The target is a phospholipiddiacylglycerol acyltransferase protein from the Terrabacteria group, possibly one domain of it.

Target sequence: MIRRAQYEDINIIMEIISETVDDLENEGNKQWSESYPAKKHFIQDIMNDSLYVYLLEDNIAGVISLNSDENIEYKDAKWRLDQKALVIHRFAVRKAFRRRKVGTNLVQFAETKANKECLNYVKVDTNSKNSRMNALFKHLNYQFCGEIYMGGLKDPFNCYDKILK

The starting design is a 70-residue minibinder whose two helices lie against the target.

Starting binder sequence: MTVAEKERALKADMDALTAKFEYLLNTQGERSNAEFRRILAELKAENAVLMKRKRRIRRERREEARRLGQ

A model of the two together, with the target as the first chain:
């Protein structure tokens, strides 16, 4: 079950983020930190009705933010279309719920939401060292659109897009 | 103002609004349900104004990018 996040979900969402930060750092990936994504970013997402949670076994198993905001570095990627897209942000799956299609279902939800908003285009980026997310988007038939550099990190972020029917 | 200056100003206003919302949540027990809902509605109205500004700035950013690519 996927629903809009509520303000009461924030503490659990921040637990998922903290767990994810630790996991990424153990893999040598410092794309996330205490400064991003912070509690305020999720509060802003909830205020904008752009944050969603996946419920599995009465637990929040994953989180995704969906809007049309593009990082300034997106100008450096080779996107296939020059048009408004739905962009996936702040996407995380709780470690205990990995390999239960939580990530797949959240991305498919994003594609459905894009269609309901009359957008036929989805964009996302993920750090090149985030092997699970890179594999997920390739599995879901996203096309690689080049690399960008963000946050002063040496490892690039892989950009993906998908043109929806 | 440049598009970058407008983006910084918008971010500051969005952060300030977020702080008002955090304060409302942290002090919820000090208010009746009706008062809480009234203040929440005011904050949502402020947010709607900021989202209109955000959409305008985003259009300006795309227009700027098109000019530089032409």
């Amino acid at each position: 079950m996927i629903r809009r996040a509520q303000y009461e979900d924030i503490n659990i969402i921040m637990e998922i983020i903290s767990e994810t930060v630790d996991d990424l750092e153990n893999e040598g990936n410092k794309q996330w930190s205490e400064s991003y994504p912070a509690k305020k970013h999720f509060i802003q997402d909830i205020m904008n009705d752009s944050l969603y949670v996946y419920l599995l076994e009465d637990n929040i198993a994953g989180v995704i933010s969906l809007n049309s905001d593009e990082n300034i570095e997106y100008k450096d990627a080779k996107w296939r279309l020059d048009q408004k897209a739905l962009v996936i942000h702040r996407f995380a799956v709780r470690k205990a719920f990995r390999r239960r299609k939580v990530g797949t279902n959240l991305v498919q939800f994003a594609e459905t939401k894009a269609n309901k908003e009359c957008l036929n285009y989805v964009k996302v980026d993920t750090n090149s060292k985030n092997s699970r997310m890179n594999a997920l988007f390739k599995h879901l038939n996203y096309q690689f659109c080049g690399e960008i550099y963000m946050g002063g990190l040496k490892d690039p972020f892989n950009c993906y897009d998908k043109i929806l029917k | 103002m440049t598009v970058a200056e407008k983006e910084r100003a918008l971010k500051a206003d969005m952060d300030a609004l977020t702080a008002k919302f955090e304060y409302l949540l942290n002090t919820q027990g000090e208010r009746s349900n009706a008062e809480f809902r009234r203040i929440l509605a005011e904050l949502k109205a402020e947010n709607a104004v900021l989202m209109k500004r955000k959409r305008r700035i985003r259009r300006e950013r795309r227009e700027e990018a098109r000019r530089l690519g032409q």

In the starting model, the binder meets helical target residues, chiefly Tyr7, Lys40, Ile43, Gln44, Met47 and Asn48. From its first helix, binder Leu17, Phe21 and Leu25 supply nonpolar contacts, Thr18 hydrogen-bonds to target Gln44, and Asp15 forms a salt bridge with target Lys40. Binder Lys11, however, sits near that same lysine, positive facing positive. From the second helix, binder Asn47 hydrogen-bonds to target Met47 and Asn48, Met51 rests on target Asn48, and Lys54 pairs with target Asp69. Both the structures and the binding effects described here are computed, not measured. Each step applies its substitutions to the template, the best-ranked design so far.

The first step puts alanine in place of Thr18 and arginine in place of Gln28, both on the first helix. The predicted effect is positive, and this design becomes the template. Thr18 touches target Lys40, Ile43 and Gln44 and hydrogen-bonds to Gln44; Ala18 keeps only the contacts with Lys40 and Gln44. The backbone of binder Met14 now hydrogen-bonds to Gln44, which may compensate for the lost threonine bond. Residue 28 has no lasting target contact either way.

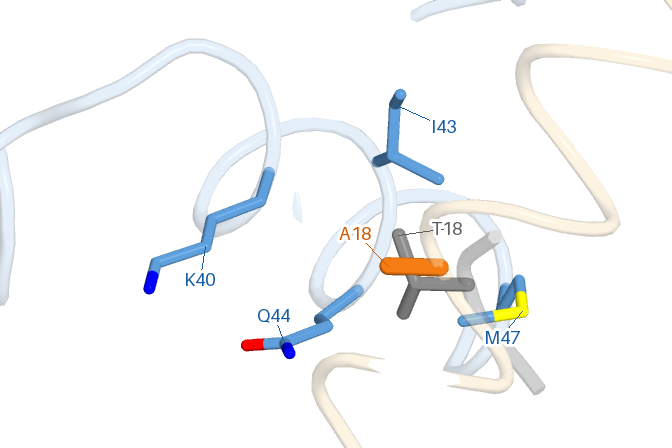
Alanine in place of binder Thr18, near target Lys40, Ile43, Gln44 and Met47, with the old side chain gray, the new one orange and the target blue. Dashes in these pictures mark polar contacts in a single prediction; only those that persist from model to model count as bonds in the text.

Next come threonine in place of Ala4, on the first helix, and leucine in place of Arg31, in the loop. The result is level with the template by the score, so the template stays. Neither position touches the target before or after, which probably explains the small effect.

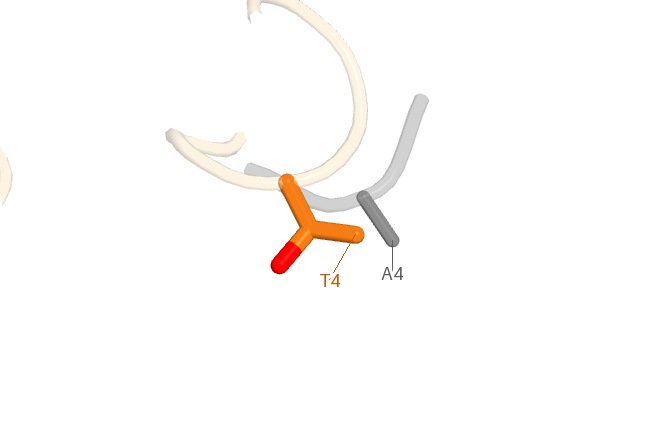
Threonine in place of binder Ala4, with no target residue close enough to be drawn.

The following step places isoleucine at Phe21, on the first helix, and asparagine at Met51, on the second. The pair outperforms the template in silico and replaces it. Ile21 still covers target Tyr7, Ile43 and Met47, while Asn51 trades a nonpolar contact with target Asn48 for a hydrogen bond. Binder Leu40 now reaches Tyr7 and Lys44 reaches Met47, though Leu17 lets go of Met47. Perhaps the smaller side chain at 21 leaves more room for Leu40.

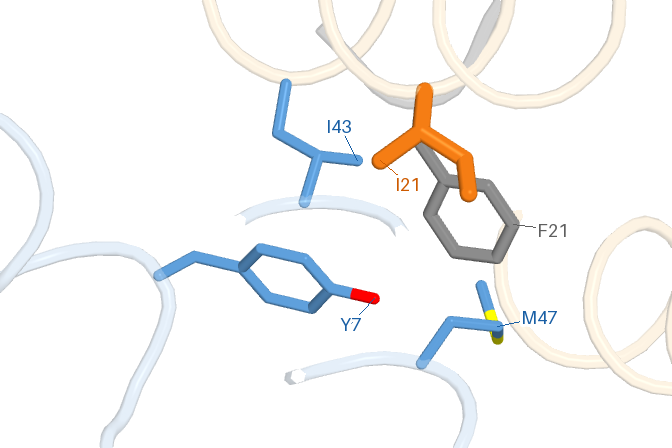
Isoleucine in place of binder Phe21, near target Tyr7, Ile43 and Met47.

Glutamine in place of Arg28 and arginine in place of Leu43 are tried together, one on each helix. In silico the design merely matches the template, which is kept. Neither side chain has a lasting target contact in either form, so there is little at the interface to change.

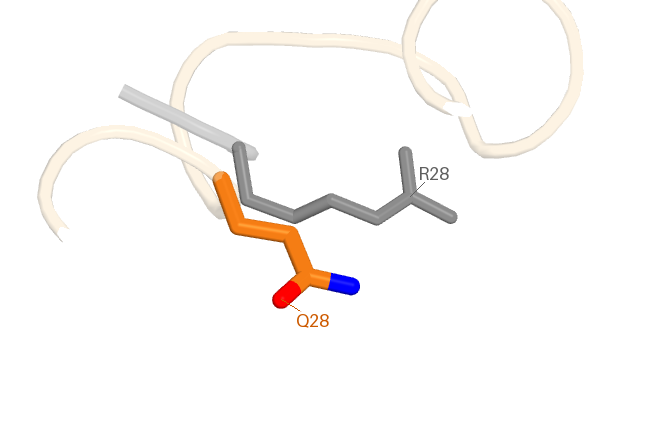
Glutamine in place of binder Arg28, with no target residue close enough to be drawn.

On the second helix, methionine now takes the place of both Lys44 and Asn51, the latter returning to its starting residue. The design is superior by the score and becomes the template. The binder settles slightly differently: Met44 leaves target Met47 for Tyr7, and Met51 only grazes Met47 and Asn48, without the former hydrogen bond. Binder Met14 and Leu17 gain Met47, Leu25 gains Ile10, and Lys11 moves away from target Lys40. A nonpolar residue at 44 plausibly suits this greasy patch better than a charged one.

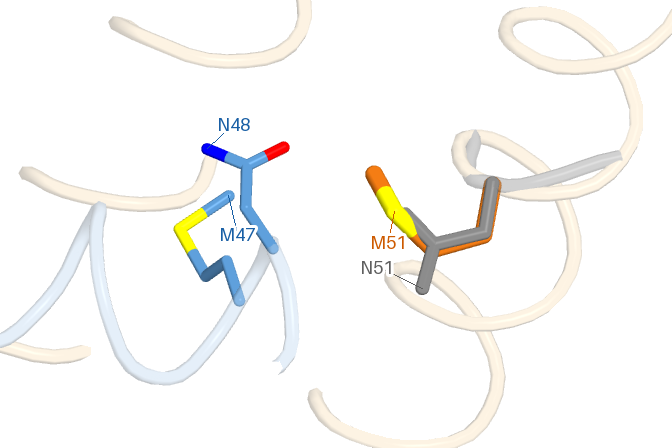
Methionine in place of binder Asn51, near target Met47 and Asn48, with the old binder laid onto the new pose.

The next step pairs histidine in place of Arg28 with asparagine in place of Leu40, on the second helix. The predicted effect is strongly negative, and the template stands. Leu40 rests on target Tyr7; Asn40 instead hydrogen-bonds to target Glu8, and binder Asn47 loses its hydrogen bond to Tyr7. The polar side chain probably cannot replace leucine's nonpolar contact. Arg28 had only a marginal touch with Glu8, which His28 lacks.

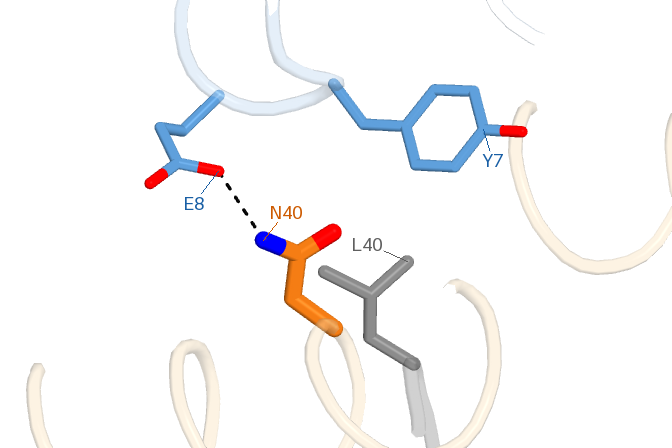
Asparagine in place of binder Leu40, near target Tyr7 and Glu8.

Phenylalanine in place of Leu40 is then combined with glutamate in place of Lys54, also on the second helix. This design is far inferior by the score and is set aside. In the template, Leu40 covers target Tyr7 and Lys54 hydrogen-bonds to target Asn48. The new model does not settle on a reliable placement, so its contacts cannot explain the result.

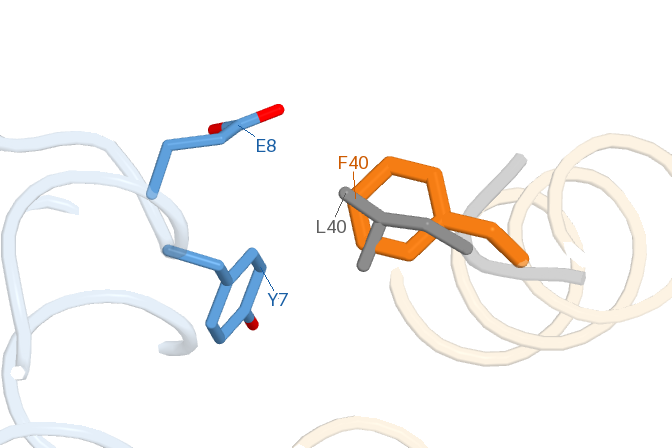
Phenylalanine in place of binder Leu40, near target Tyr7 and Glu8.

Here serine replaces Ala18 and threonine replaces Asn47. Together they underperform in silico, leaving the template unchanged. Ser18 keeps target Gln44 but loses Met47. Thr47 keeps its hydrogen bond to target Tyr7 and its contact with Met47, but not the hydrogen bond that Asn47 makes to the Met47 backbone. That missing bond may contribute, though the two substitutions cannot be separated.

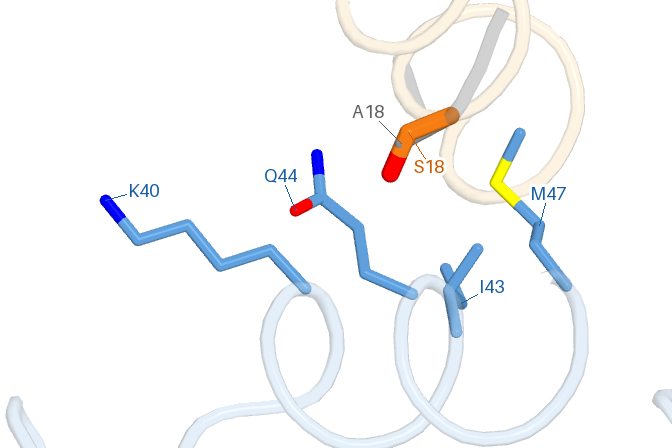
Serine in place of binder Ala18, near target Lys40, Ile43, Gln44 and Met47.

Two second-helix substitutions follow: tyrosine in place of Phe36 and lysine in place of Leu40. The design ranks far below the template, which remains. Phe36 had only a slight touch with target Glu8, and Tyr36 has none that lasts. Lys40 abandons target Tyr7 for Met47 and a salt bridge with target Asp49, in a different overall pose. The charged side chain probably fits poorly where leucine met Tyr7.

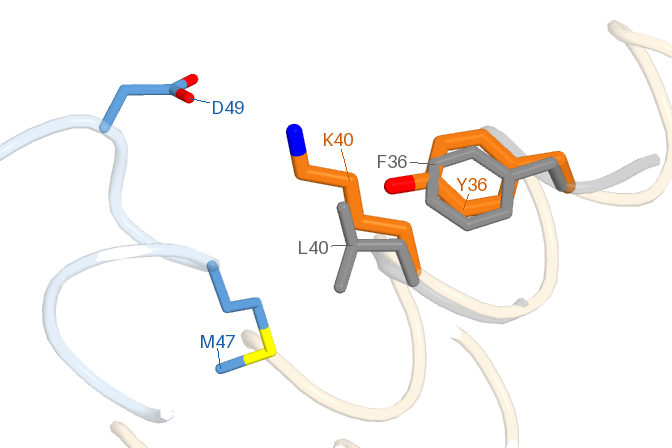
Lysine in place of binder Leu40 and tyrosine in place of Phe36, near target Met47 and Asp49, with the old binder laid onto the new pose.

Glutamate in place of Asp15 is joined by leucine in place of Asn47. The predicted effect is negative, so the template is retained. Asp15 hydrogen-bonds to target Gln44, whereas Glu15 hardly reaches it. Leu47 still lies against target Met47 but gives up Asn47's hydrogen bonds to Tyr7 and the Met47 backbone; binder Leu40 also loses Tyr7. Leucine's side chain cannot hydrogen-bond, a likely part of the cost.

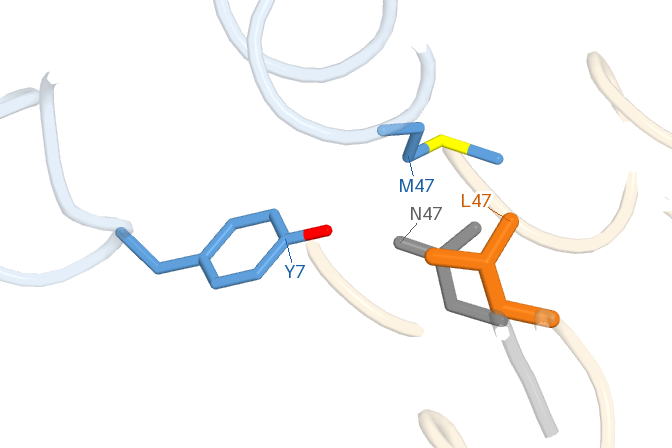
Leucine in place of binder Asn47, near target Tyr7 and Met47.

The next pair is threonine in place of Ala18, restoring the starting residue, and tyrosine in place of Leu40. It is inferior by the score, and the template carries on. Both newcomers gain contacts: Thr18 hydrogen-bonds to target Gln44, and Tyr40 touches Tyr7 and hydrogen-bonds to Glu8. Yet binder Ile21 loses Met47 and Leu25 loses Ile43. Those nonpolar losses may outweigh the polar gains.

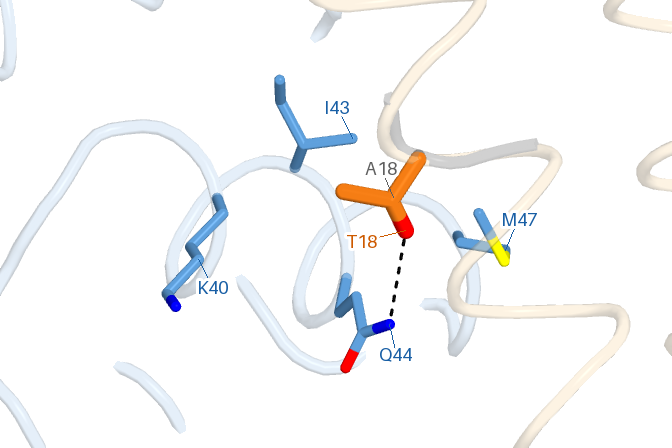
Threonine in place of binder Ala18, near target Lys40, Ile43, Gln44 and Met47.

Glutamine in place of Phe36 and alanine in place of Met51 come next, both on the second helix. The predicted effect is neutral, and the template is unchanged. Each original residue makes only marginal target contact, and each replacement makes none that lasts, so little is given up there. Binder Asn47 also loses its hydrogen bond to target Tyr7, without visible cost to the ranking.

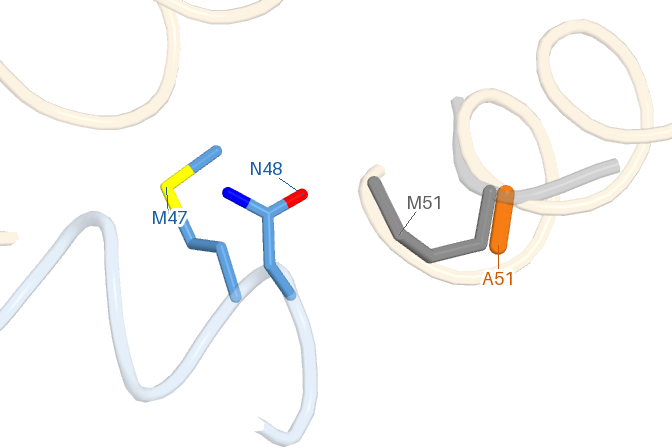
Alanine in place of binder Met51, near target Met47 and Asn48.

This step tests asparagine in place of Met51 with methionine in place of Lys54. The pair underperforms the template in silico and goes no further. Asn51 gains a hydrogen bond to the backbone of target Met47, but Met54 loses the one Lys54 makes to target Asn48, as expected for a nonpolar side chain. Binder Asp15 and Ala18 also lose Gln44, and Asn47 loses its bond to Tyr7.

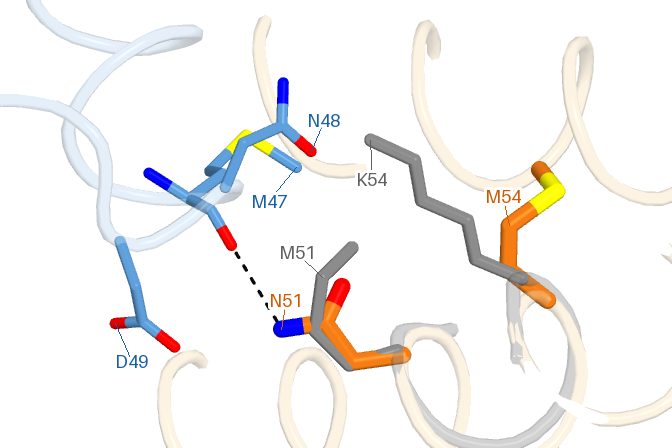
Asparagine in place of binder Met51 and methionine in place of Lys54, near target Met47, Asn48 and Asp49.

On the first helix, leucine replaces Met14 and isoleucine replaces Leu17. By the score, this design and the template are about equal, so the template stays. Both new side chains still rest on target Met47, as expected from one nonpolar residue replacing another. Contacts from binder Asp15 and Ala18 to Gln44, and from Asn47 to Tyr7, disappear; the model does not show what offsets them.

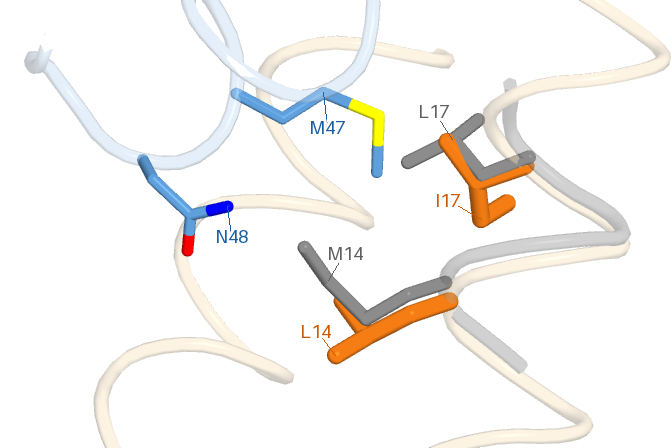
Leucine in place of binder Met14 and isoleucine in place of Leu17, near target Met47 and Asn48.

Now glutamine takes the place of Glu22, and isoleucine that of Leu40. The predicted effect is strongly negative; the template holds. Gln22 still lies against target Ile43, but Ile40 loses Tyr7. The binder also moves, bringing Lys11 back toward target Lys40 and costing Leu25 its contacts with Ile10 and Ile43. Isoleucine is nonpolar too, so shape may matter at 40, although Glu22 changes as well.

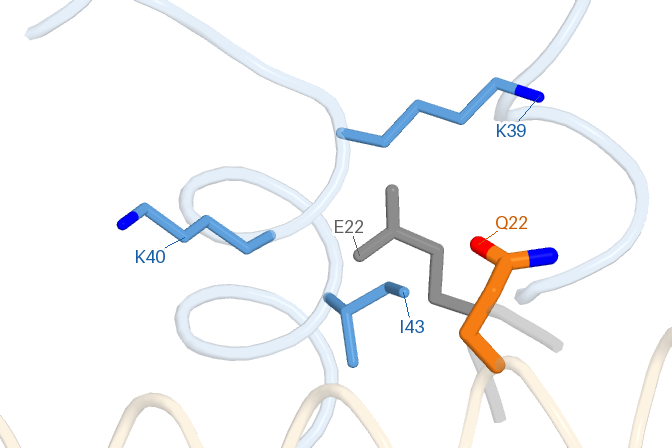
Glutamine in place of binder Glu22, near target Lys39, Lys40 and Ile43.

Phenylalanine replaces both Leu17 and Ile21 on the first helix, bringing back the starting residue at 21. The design falls far short of the template in silico and is dropped. Phe17 still touches target Met47, but Phe21 keeps only Tyr7 and Ile43. Binder Leu40 loses Tyr7, and Leu25 loses Ile43. Two bulky aromatic rings may crowd the neighboring contacts.

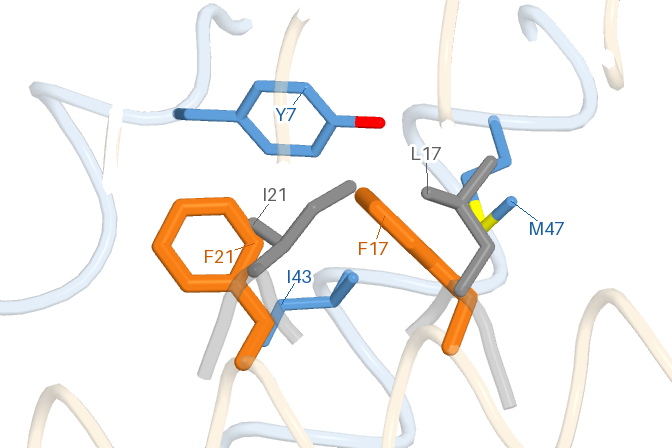
Phenylalanine in place of binder Ile21 and Leu17, near target Tyr7, Ile43 and Met47.

Finally, serine replaces Ala4 and glutamine replaces Arg37, on the second helix. The design outperforms the template in silico and takes its place. Arg37 makes no lasting target contact; Gln37 hydrogen-bonds to target Glu8, a plausible source of the gain. Residue 4 remains away from the target, and binder Asn47 loses its hydrogen bond to Tyr7.

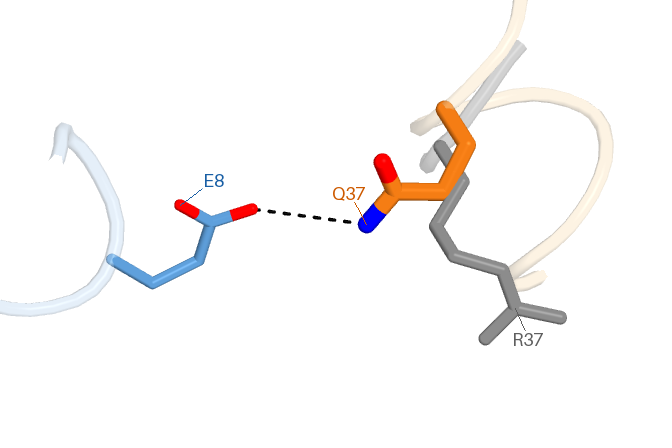
Glutamine in place of binder Arg37, near target Glu8.

This last template is the best design overall, and its predicted standing is far above that of the starting design.

Final binder sequence: MTVSEKERALKADMDALAAKIEYLLNTRGERSNAEFQRILAELMAENAVLMKRKRRIRRERREEARRLGQ

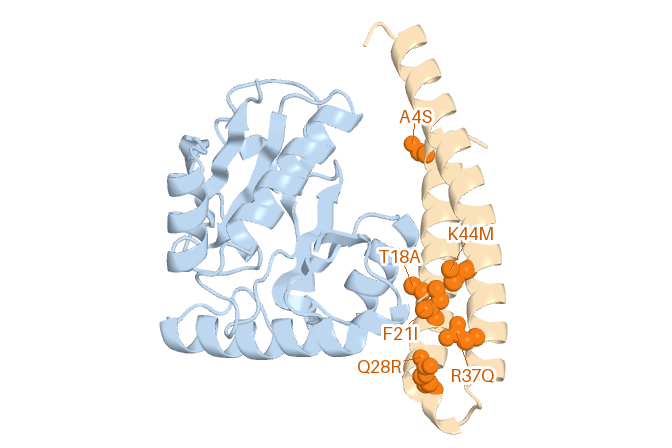
The whole final complex, with the target pale blue, the binder pale orange and the side chains that differ from the start shown as orange spheres.

What the predictions favor is a nonpolar core with a few well-placed polar contacts. On the first helix, binder residues 14, 17, 21 and 25 cover target Tyr7, Ile10, Ile43 and Met47. Leucine or isoleucine appears acceptable at 17, and isoleucine looks preferable to phenylalanine at 21. Alanine seems to suit 18, where serine and threonine accompany poorer rankings despite threonine's extra hydrogen bond. On the second helix, leucine at 40 is the most consistent preference: asparagine, phenylalanine, lysine, tyrosine and isoleucine all appear in lower-ranked designs, though always with another substitution. Methionine at 44 adds a nonpolar contact with Tyr7.

Around that core, the model favors aspartate at 15 facing target Gln44, glutamine at 37 facing Glu8, asparagine at 47 bonding to the Met47 backbone, and lysine at 54 facing Asn48. Asparagine 47's additional bond to Tyr7 seems dispensable. Position 51 gives mixed signals and appears tolerant. The things to avoid are polar or charged replacements at 40, bulky aromatics at 17 and 21 together, and positive charge close to target Lys40. Because substitutions arrive in pairs, these remain preferences to test one at a time.